# Reading a minibinder interface on a TetR family regulator

The surface this binder covers is made of several helices and their connecting loops, with hydrophobic patches set among charged and polar side chains. The target is a TetR family transcriptional regulator from Actinomycetes, and the binder is an 84-residue miniprotein.

Target: MPKTVDHETRQRELADAACAAIARHGLAGTTLAEIAAESGWSIGSIRHYFPNKDELITAALWRVGERVDQRIRHRTGDGMTLADLRTTALELLPLDDERRAEALVHLAFTAQAAVVPALAMSAEHAVQRLHAPLAARIAHAIETGELPPHLNADKEATRLRLLFDGLAVQLVTTPRTDSDTWVVELLDDHLRALVESAPPRSHR

Starting binder: MSLKEELRELQEELIKLLQELSKNKDKMSKEEIEKLKKKIEEVIKEIKKISNEIDKNDDDWPIDPDSIVIAALRLYYRDYIKDL

Here is the predicted structure of the unmutated complex.
């Protein structure tokens, strides 16, 4: 009796619907009825694939990370250039409805981690999951001369993540406009500043 | 003891086991790691069982802090512990 590609595809579809419902209604406002409305599936069908809410929420959180990883891999492959760093950054920013939904789910998790000390391990690893691909690409760009050799890759990855966190909060807490060019410009200004960074002045 | 109280106790046990493994994995033998992983998987299985009973006839499925904690801990296990 195979758990086929059909079964996994349907589970992913329902997990995506849960993410969309959470993004639209918040965690507290999300019910089976809202997930059914989002997916077009009956409540009975949803229960067939996910017998309780913890299973569904686990799948939804997993799916967010999986979608981000897949998009970055699709657009950059194993590429490690400064252009690949820029592409990675853009996939992490909530610049369309799909990425906005992912950011809202992430923000909901982050809010819980801030008030539930037991989540410290999960929060640390979630941060590292975002940090590692940025730091690796910055380190490579330093090594190849695309970025100045005095830069510290982990420090600059942290600066970039903090920029993303601020931009993401701003974008998901205000009404979406027709243009997000200011966000892309801020990212590009930041990357340009890294490229043009001068070494700290030596003392003496 | 209510099912929700049992679930909270299992959640606390899961946290303790995951913290033990995370802190000590570099000092543990492969056999010790597997033994602890099996305990963790048993706790996750019991969590699933209790969660099924709680949600059995409830169509509202309100997402509360415990649901988020359980989901986050299970993903931490899946992403960082399971393949040790």
């Amino acid at each position: 009796m195979p758990k086929t590609v059909d079964h996994e595809t349907r589970q992913r579809e329902l997990a995506d619907a849960a993410c969309a419902a959470i993004a639209r209604h918040g965690l507290a406002g999300t019910t089976l009825a809202e997930i059914a409305a989002e997916s077009g599936w009956s409540i009975g069908s949803i229960r067939h694939y996910f017998p309780n809410k913890d299973e569904l929420i686990t799948a939804a959180l997993w799916r967010v990370g999986e979608r981000v990883d897949q998009r970055i891999r699709h657009r950059t492959g194993d590429g490690m250039t400064l252009a690949d760093l820029r592409t990675t950054a853009l996939e992490l920013l909530p610049l369309d409805d799909e990425r906005r939904a992912e950011a809202l789910v992430h923000l909901a998790f982050t809010a819980q981690a801030a008030v539930v000390p037991a989540l410290a391990m999960s929060a640390e690893h979630a941060v590292q999951r975002l940090h590692a691909p940025l730091a690796a690409r910055i380190a490579h760009a330093i090594e190849t001369g695309e970025l100045p050799p005095h830069l510290n890759a982990d420090k600059e990855a942290t600066r970039l993540r903090l920029l993303f966190d601020g931009l993401a909060v701003q974008l998901v807490t205000t009404p979406r406009t027709d243009s997000d060019t200011w966000v892309v410009e801020l990212l590009d200004d930041h990357l340009r500043a890294l490229v043009e960074s001068a070494p700290p002045r030596s003392h003496r | 003891m209510s099912l929700k109280e049992e679930l909270r106790e299992l959640q606390e046990e899961l946290i303790k086991l995951l913290q033990e493994l995370s802190k000590n994995k570099d000092k543990m033998s492969k056999e010790e790691i597997e033994k602890l992983k099996k305990k963790i998987e048993e706790v996750i299985k019991e969590i699933k069982k209790i969660s099924n009973e709680i949600d059995k006839n409830d169509d509202d499925w309100p997402i509360d802090p415990d649901s988020i904690v359980i989901a986050a801990l299970r993903l931490y296990y899946r992403d960082y512990i399971k393949d040790l």

All structures and effects here come from a prediction model, not from measurement, and real binding may differ. Each mutant carries substitutions in the binder and is compared with the incumbent, the best design so far.

## 1. S51→D + D59→H + Y80→F

This mutant's predicted binding is greatly diminished, and the model cannot place it reliably. Originally, binder S51 hydrogen-bonds to target D54, loop residue D59 forms a salt bridge with target R47, and Y80 rests against target H125. An aspartate beside D54 could be repelled, but the three effects cannot be separated.

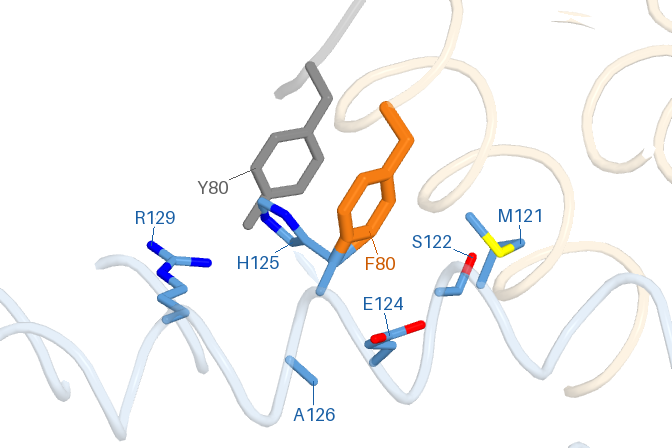
Y80→F near target H125 and R129, with the old side chain gray, the new one orange and target residues blue. Dashes in these pictures mark polar contacts in a single prediction; the description keeps to bonds found in a majority of the models.

## 2. I15→F

What I15→F does, basically, is boost predicted binding. In binder helix 1, isoleucine meets target A118, while phenylalanine also reaches M121. The larger ring probably covers this hydrophobic patch better. F15 is carried forward.

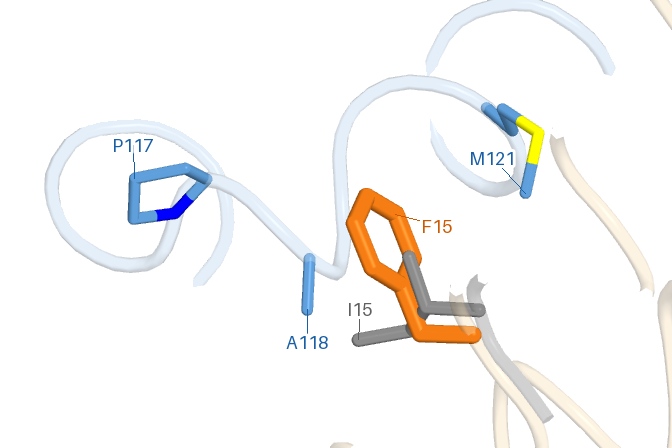
I15→F beside target A118 and M121.

## 3. I63→V + S67→Y + R78→I

These leave the design a much weaker binder in the model. Loop residue I63 nestles among target I22, L27, T30 and I57, whereas the shorter valine meets only A28. In helix 3, Y67 loses serine's hydrogen bond to target D54, and I78 still touches target W62. Either the emptied pocket or the lost bond could matter.

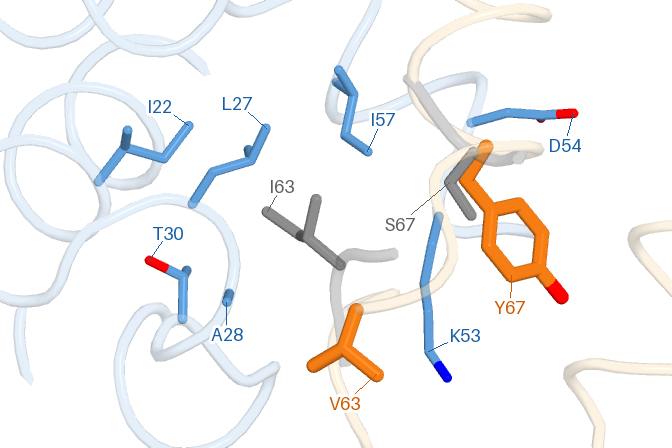
I63→V and S67→Y with target I22, L27, D54 and I57.

## 4. D55→H + P65→A + S67→A

What this variant does to predicted binding is reduce it. Binder D55, in helix 2, has a salt bridge and a hydrogen bond with target K53, and histidine keeps neither. A67 cannot hydrogen-bond to target D54, while position 65 only grazes target Q112 either way. Binder D64 picks up a salt bridge to K53, apparently without making up the difference.

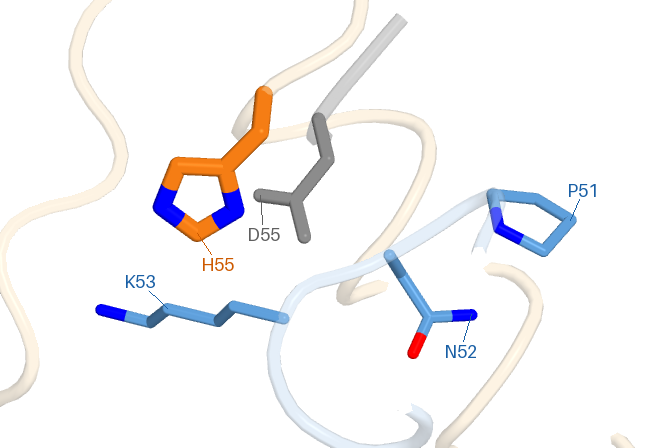
D55→H beside target N52 and K53.

## 5. I63→L

With I63→L, predicted binding is preserved. Leucine touches the same target residues, I22, L27, T30 and I57, so the pocket seems to accept either branching pattern at this size. The incumbent keeps I63.

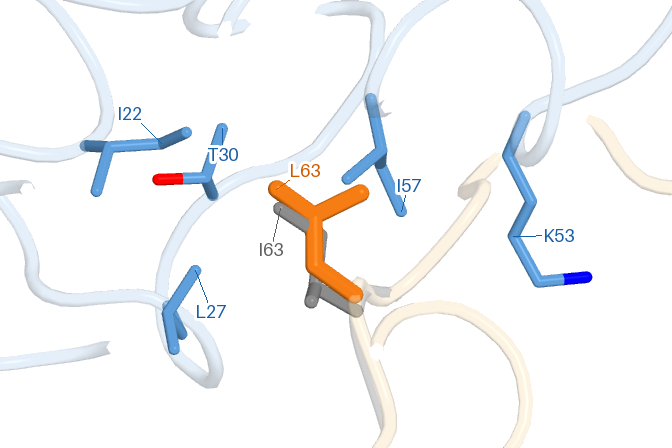
I63→L among target I22, L27, T30 and I57.

## 6. A71→Q

A71→Q sharply cuts predicted binding, leaving no trustworthy bound arrangement. Binder A71 sits where helix 3 lies against target I57 and T58. There is probably no room here for a long polar side chain.

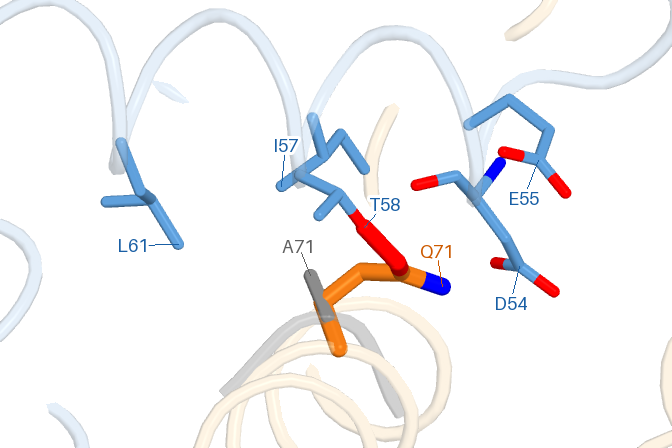
A71→Q near target I57 and T58.

## 7. W61→M

W61→M makes for a weaker binder, as modelled. The binder's loop tryptophan spreads across target L32, R47, P51, N52, K53 and L56, but methionine retains only L32 and N52. The likely cost is giving up that coverage with nothing in return.

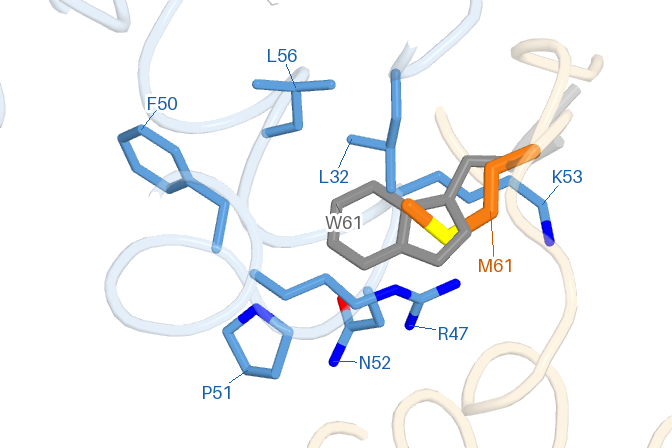
W61→M with target L32, R47, N52 and K53.

## 8. A71→K + L75→H + D79→W

This variant's effect on computed binding is a steep drop, with no dependable placement. All three sit in binder helix 3, where L75 lies against target T58, L61 and W62, and D79 pairs with target R129. Lysine at 71 plausibly crowds the interface as glutamine seems to, though the other substitutions may contribute.

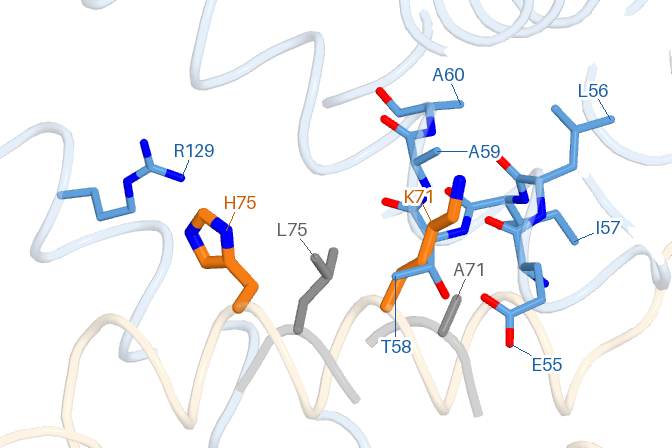
A71→K and L75→H laid onto the earlier design's pose, near target I57 and T58.

## 9. S51→V + Y80→L

The mutant's expected binding is much diminished. Binder V51 still touches target N52 and D54 but has no hydroxyl to bond with the latter. L80 loses tyrosine's contact with target H125 and finds no lasting replacement. Both losses are suspects.

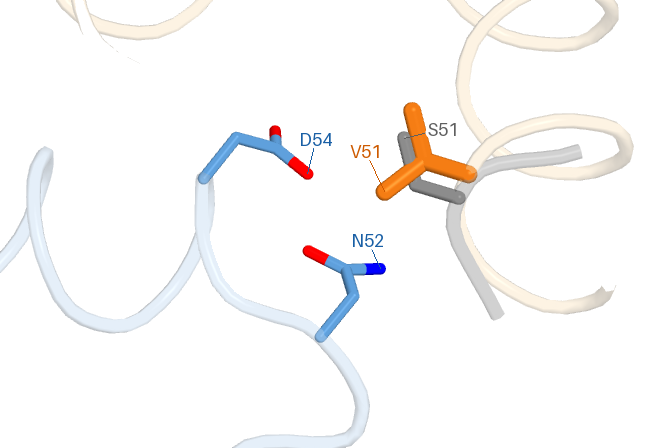
S51→V beside target N52 and D54.

## 10. N52→T + D79→S

What this pair does is boost predicted binding. Binder T52 keeps asparagine's contact with target P51 and its hydrogen bond to target N52. S79 gives up the salt bridge to target R129, while binder K48 gains one to target E55, plus a backbone hydrogen bond with target N52. Helix 2 may be seated better, but neither substitution can claim the credit alone. Both are carried forward.

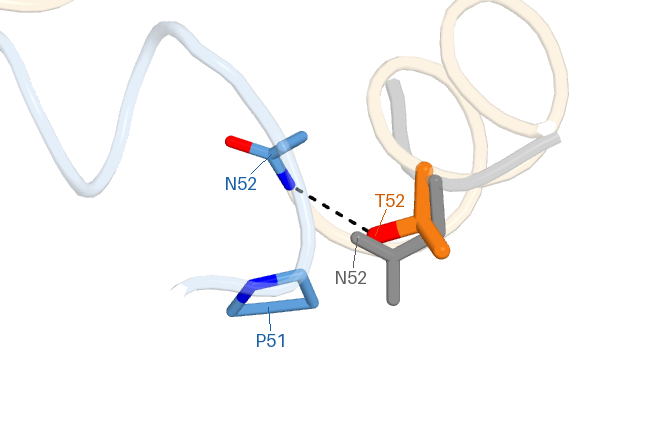
Binder N52→T beside target P51 and N52.

## 11. F15→V + I68→D

These leave a far weaker predicted binder. Binder V15 keeps target A118 but no longer reaches M121. In helix 3, D68 adds a hydrogen bond to target Q112, yet puts a charge against hydrophobic target L27. Stripping a carboxylate of its water is costly, which may compound the loss of the ring.

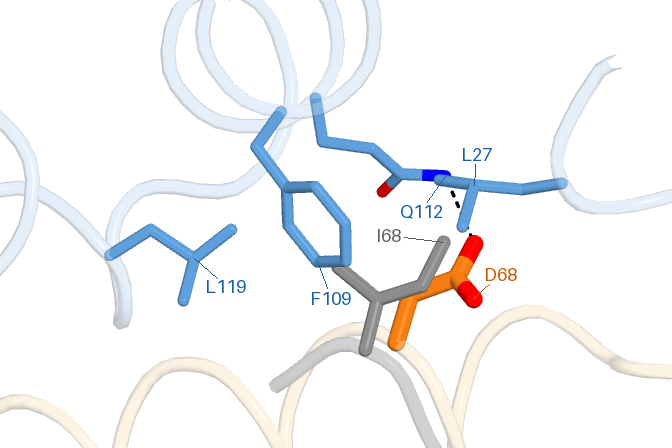
I68→D between target L27 and Q112.

## 12. I47→N + T52→H + I63→W

This variant reduces modelled binding substantially. Binder position 47 hardly meets the target either way. H52 swaps the bond to target N52 for one to the target P51 backbone, and W63 stays in its pocket but loses target T30. The salt bridges from binder K48 and D55 also vanish, although D64 gains one. An oversized tryptophan could be shifting the binder, though it is not tested alone.

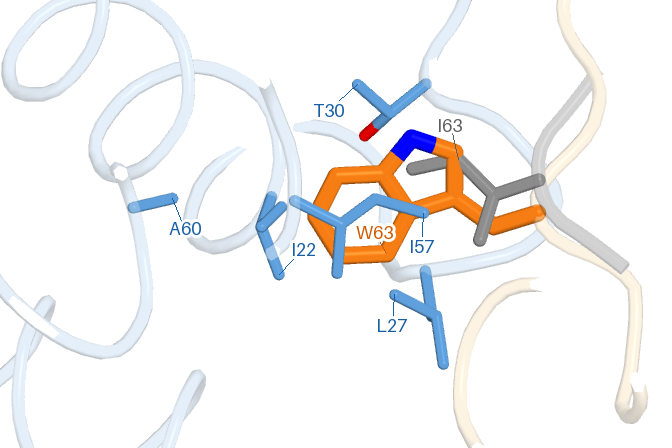
I63→W among target I22, L27, T30 and I57.

## 13. F15→I + W61→Y + V69→M

Predicted binding is diminished for this mutant. Binder Y61 loses contact with target L56 but hydrogen-bonds to the backbone of target F50, P51 and N52, and M69 adds target A118 to its neighbours. I15 loses target M121, undoing an earlier gain, which may account for part of the decline.

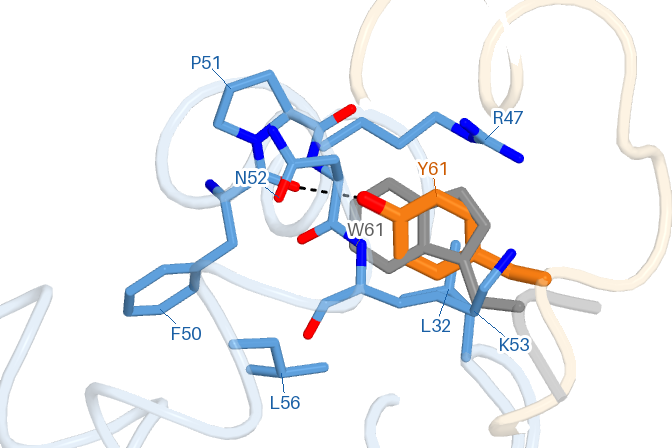
W61→Y with target F50, P51, N52 and L56.

## 14. R74→F

What R74→F does is raise predicted binding. This helix 3 position trades a salt bridge with target E55 for a ring lying against target T58. Exposed salt bridges often contribute little, and binder K48 already pairs with E55, so covering T58 is plausibly worth more. F74 is carried forward.

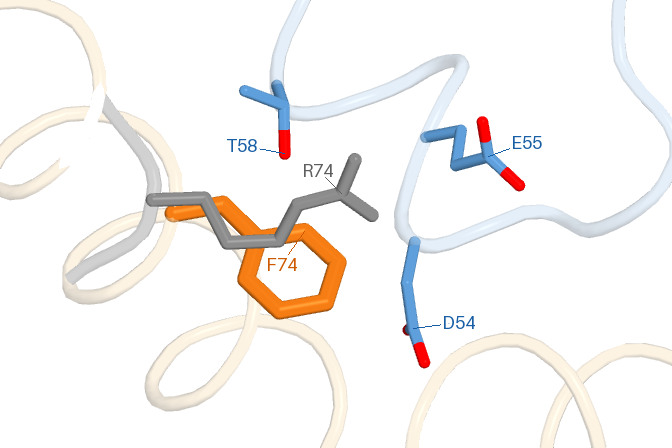
R74→F near target E55 and T58.

## 15. W61→D + P62→R + Y76→F

These make the design a stronger binder in the model. The loop changes its grip: tryptophan's broad contact goes, as do the bonds from binder D55, D58 and D59 to target R47. Instead, D61 hydrogen-bonds to the backbone of target L32 and A33, R62 lies against target T31, and I63 forms a backbone hydrogen bond with target T30. Binder F76 stays against target M121 and H125 without tyrosine's hydrogen bond.

Aspartate suits the exposed backbone amides at the start of a helix, which may supply the compensation that methionine lacked. No substitution is isolated here, and all three are carried forward.

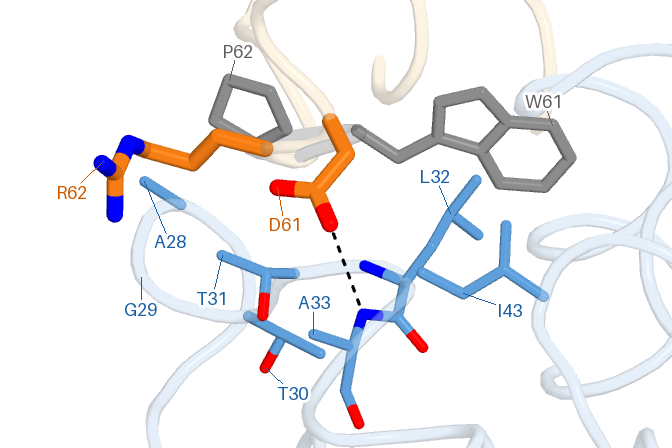
W61→D and P62→R beside target T30, T31, L32 and A33.

## 16. E20→Y + A72→G + R78→K

What this variant does to expected binding is improve it. Binder position 20 has no consistent target partner before or after, and K78 keeps arginine's contact with target W62. G72 loses target F109 but retains its backbone hydrogen bond to target S122. Binder F76 now touches S122 too, and S79 takes over from Y80 in bonding to target H125. Helix 3 may settle closer, but the contacts give no clear explanation. All three are kept.

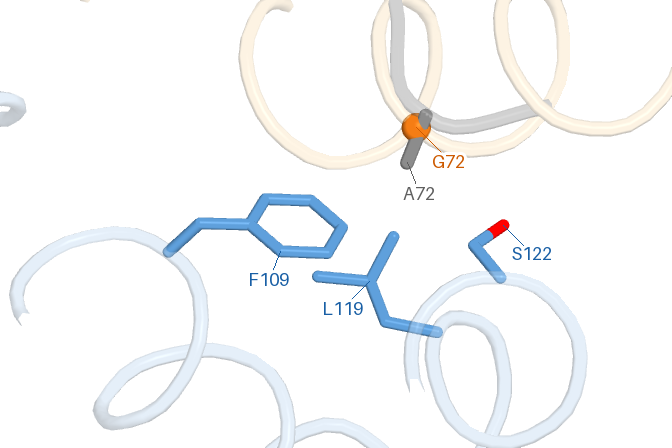
A72→G near target F109 and S122.

## 17. I70→V

With I70→V, computed binding is essentially unchanged. Either side chain touches target D54 from helix 3, so the extra carbon seems to add little. The incumbent keeps I70.

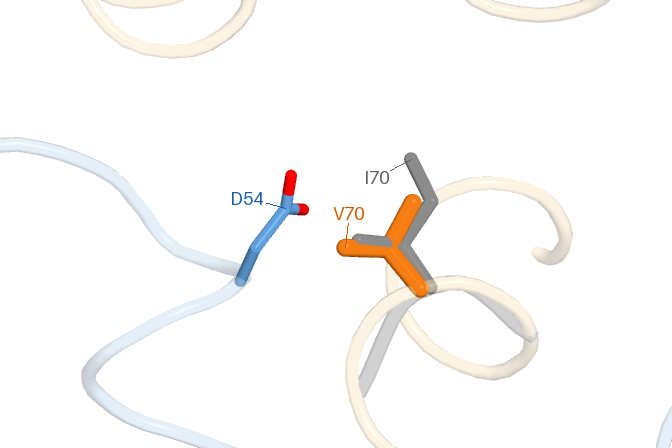
I70→V beside target D54.

## The resulting design

The best design overall is mutant 16, predicted to bind far better than the start and with a confidently modelled interface. It carries I15→F + E20→Y + N52→T + W61→D + P62→R + A72→G + R74→F + Y76→F + R78→K + D79→S.

Its sequence: MSLKEELRELQEELFKLLQYLSKNKDKMSKEEIEKLKKKIEEVIKEIKKISTEIDKNDDDDRIDPDSIVIAGLFLFYKSYIKDL

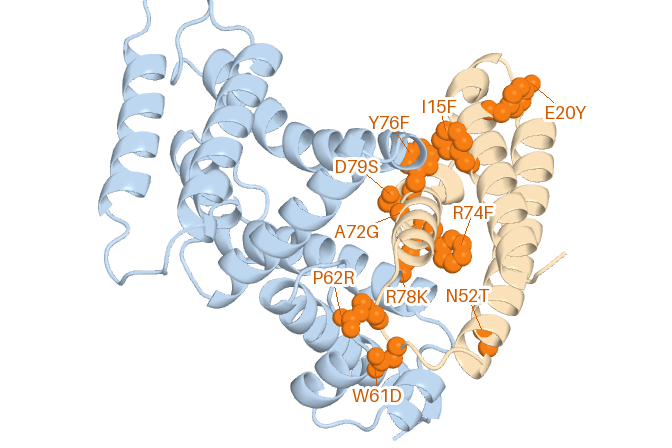
The final complex, with the target pale blue, the binder pale orange and side chains that differ from the start as orange spheres.

## What this target wants

The clearest evidence comes from single substitutions. The predictions favor phenylalanine at binder 15, over target A118 and M121, and at 74, against target T58. They favor a small residue at 71, facing target I57 and T58, and accept isoleucine or leucine at 63, in the pocket around target I22 and I57.

Grouped substitutions give more tentative guidance. They favor hydrophobic side chains at binder 68 and 75, and aromatics at 76 and 80 near target H125. On the polar side, they favor serines at binder 51 and 67 for target D54, and aspartate at 55 for target K53. Binder 61 seems to need either tryptophan's broad coverage or, preferably and alongside R62, an aspartate bonding to the backbone of target L32 and A33.

The predictions argue against long polar side chains at binder 71 and, less directly, against a charge at 68 or a change of size at 63. Salt bridges to target R47 and R129 appear dispensable, since designs that lose them still come out ahead.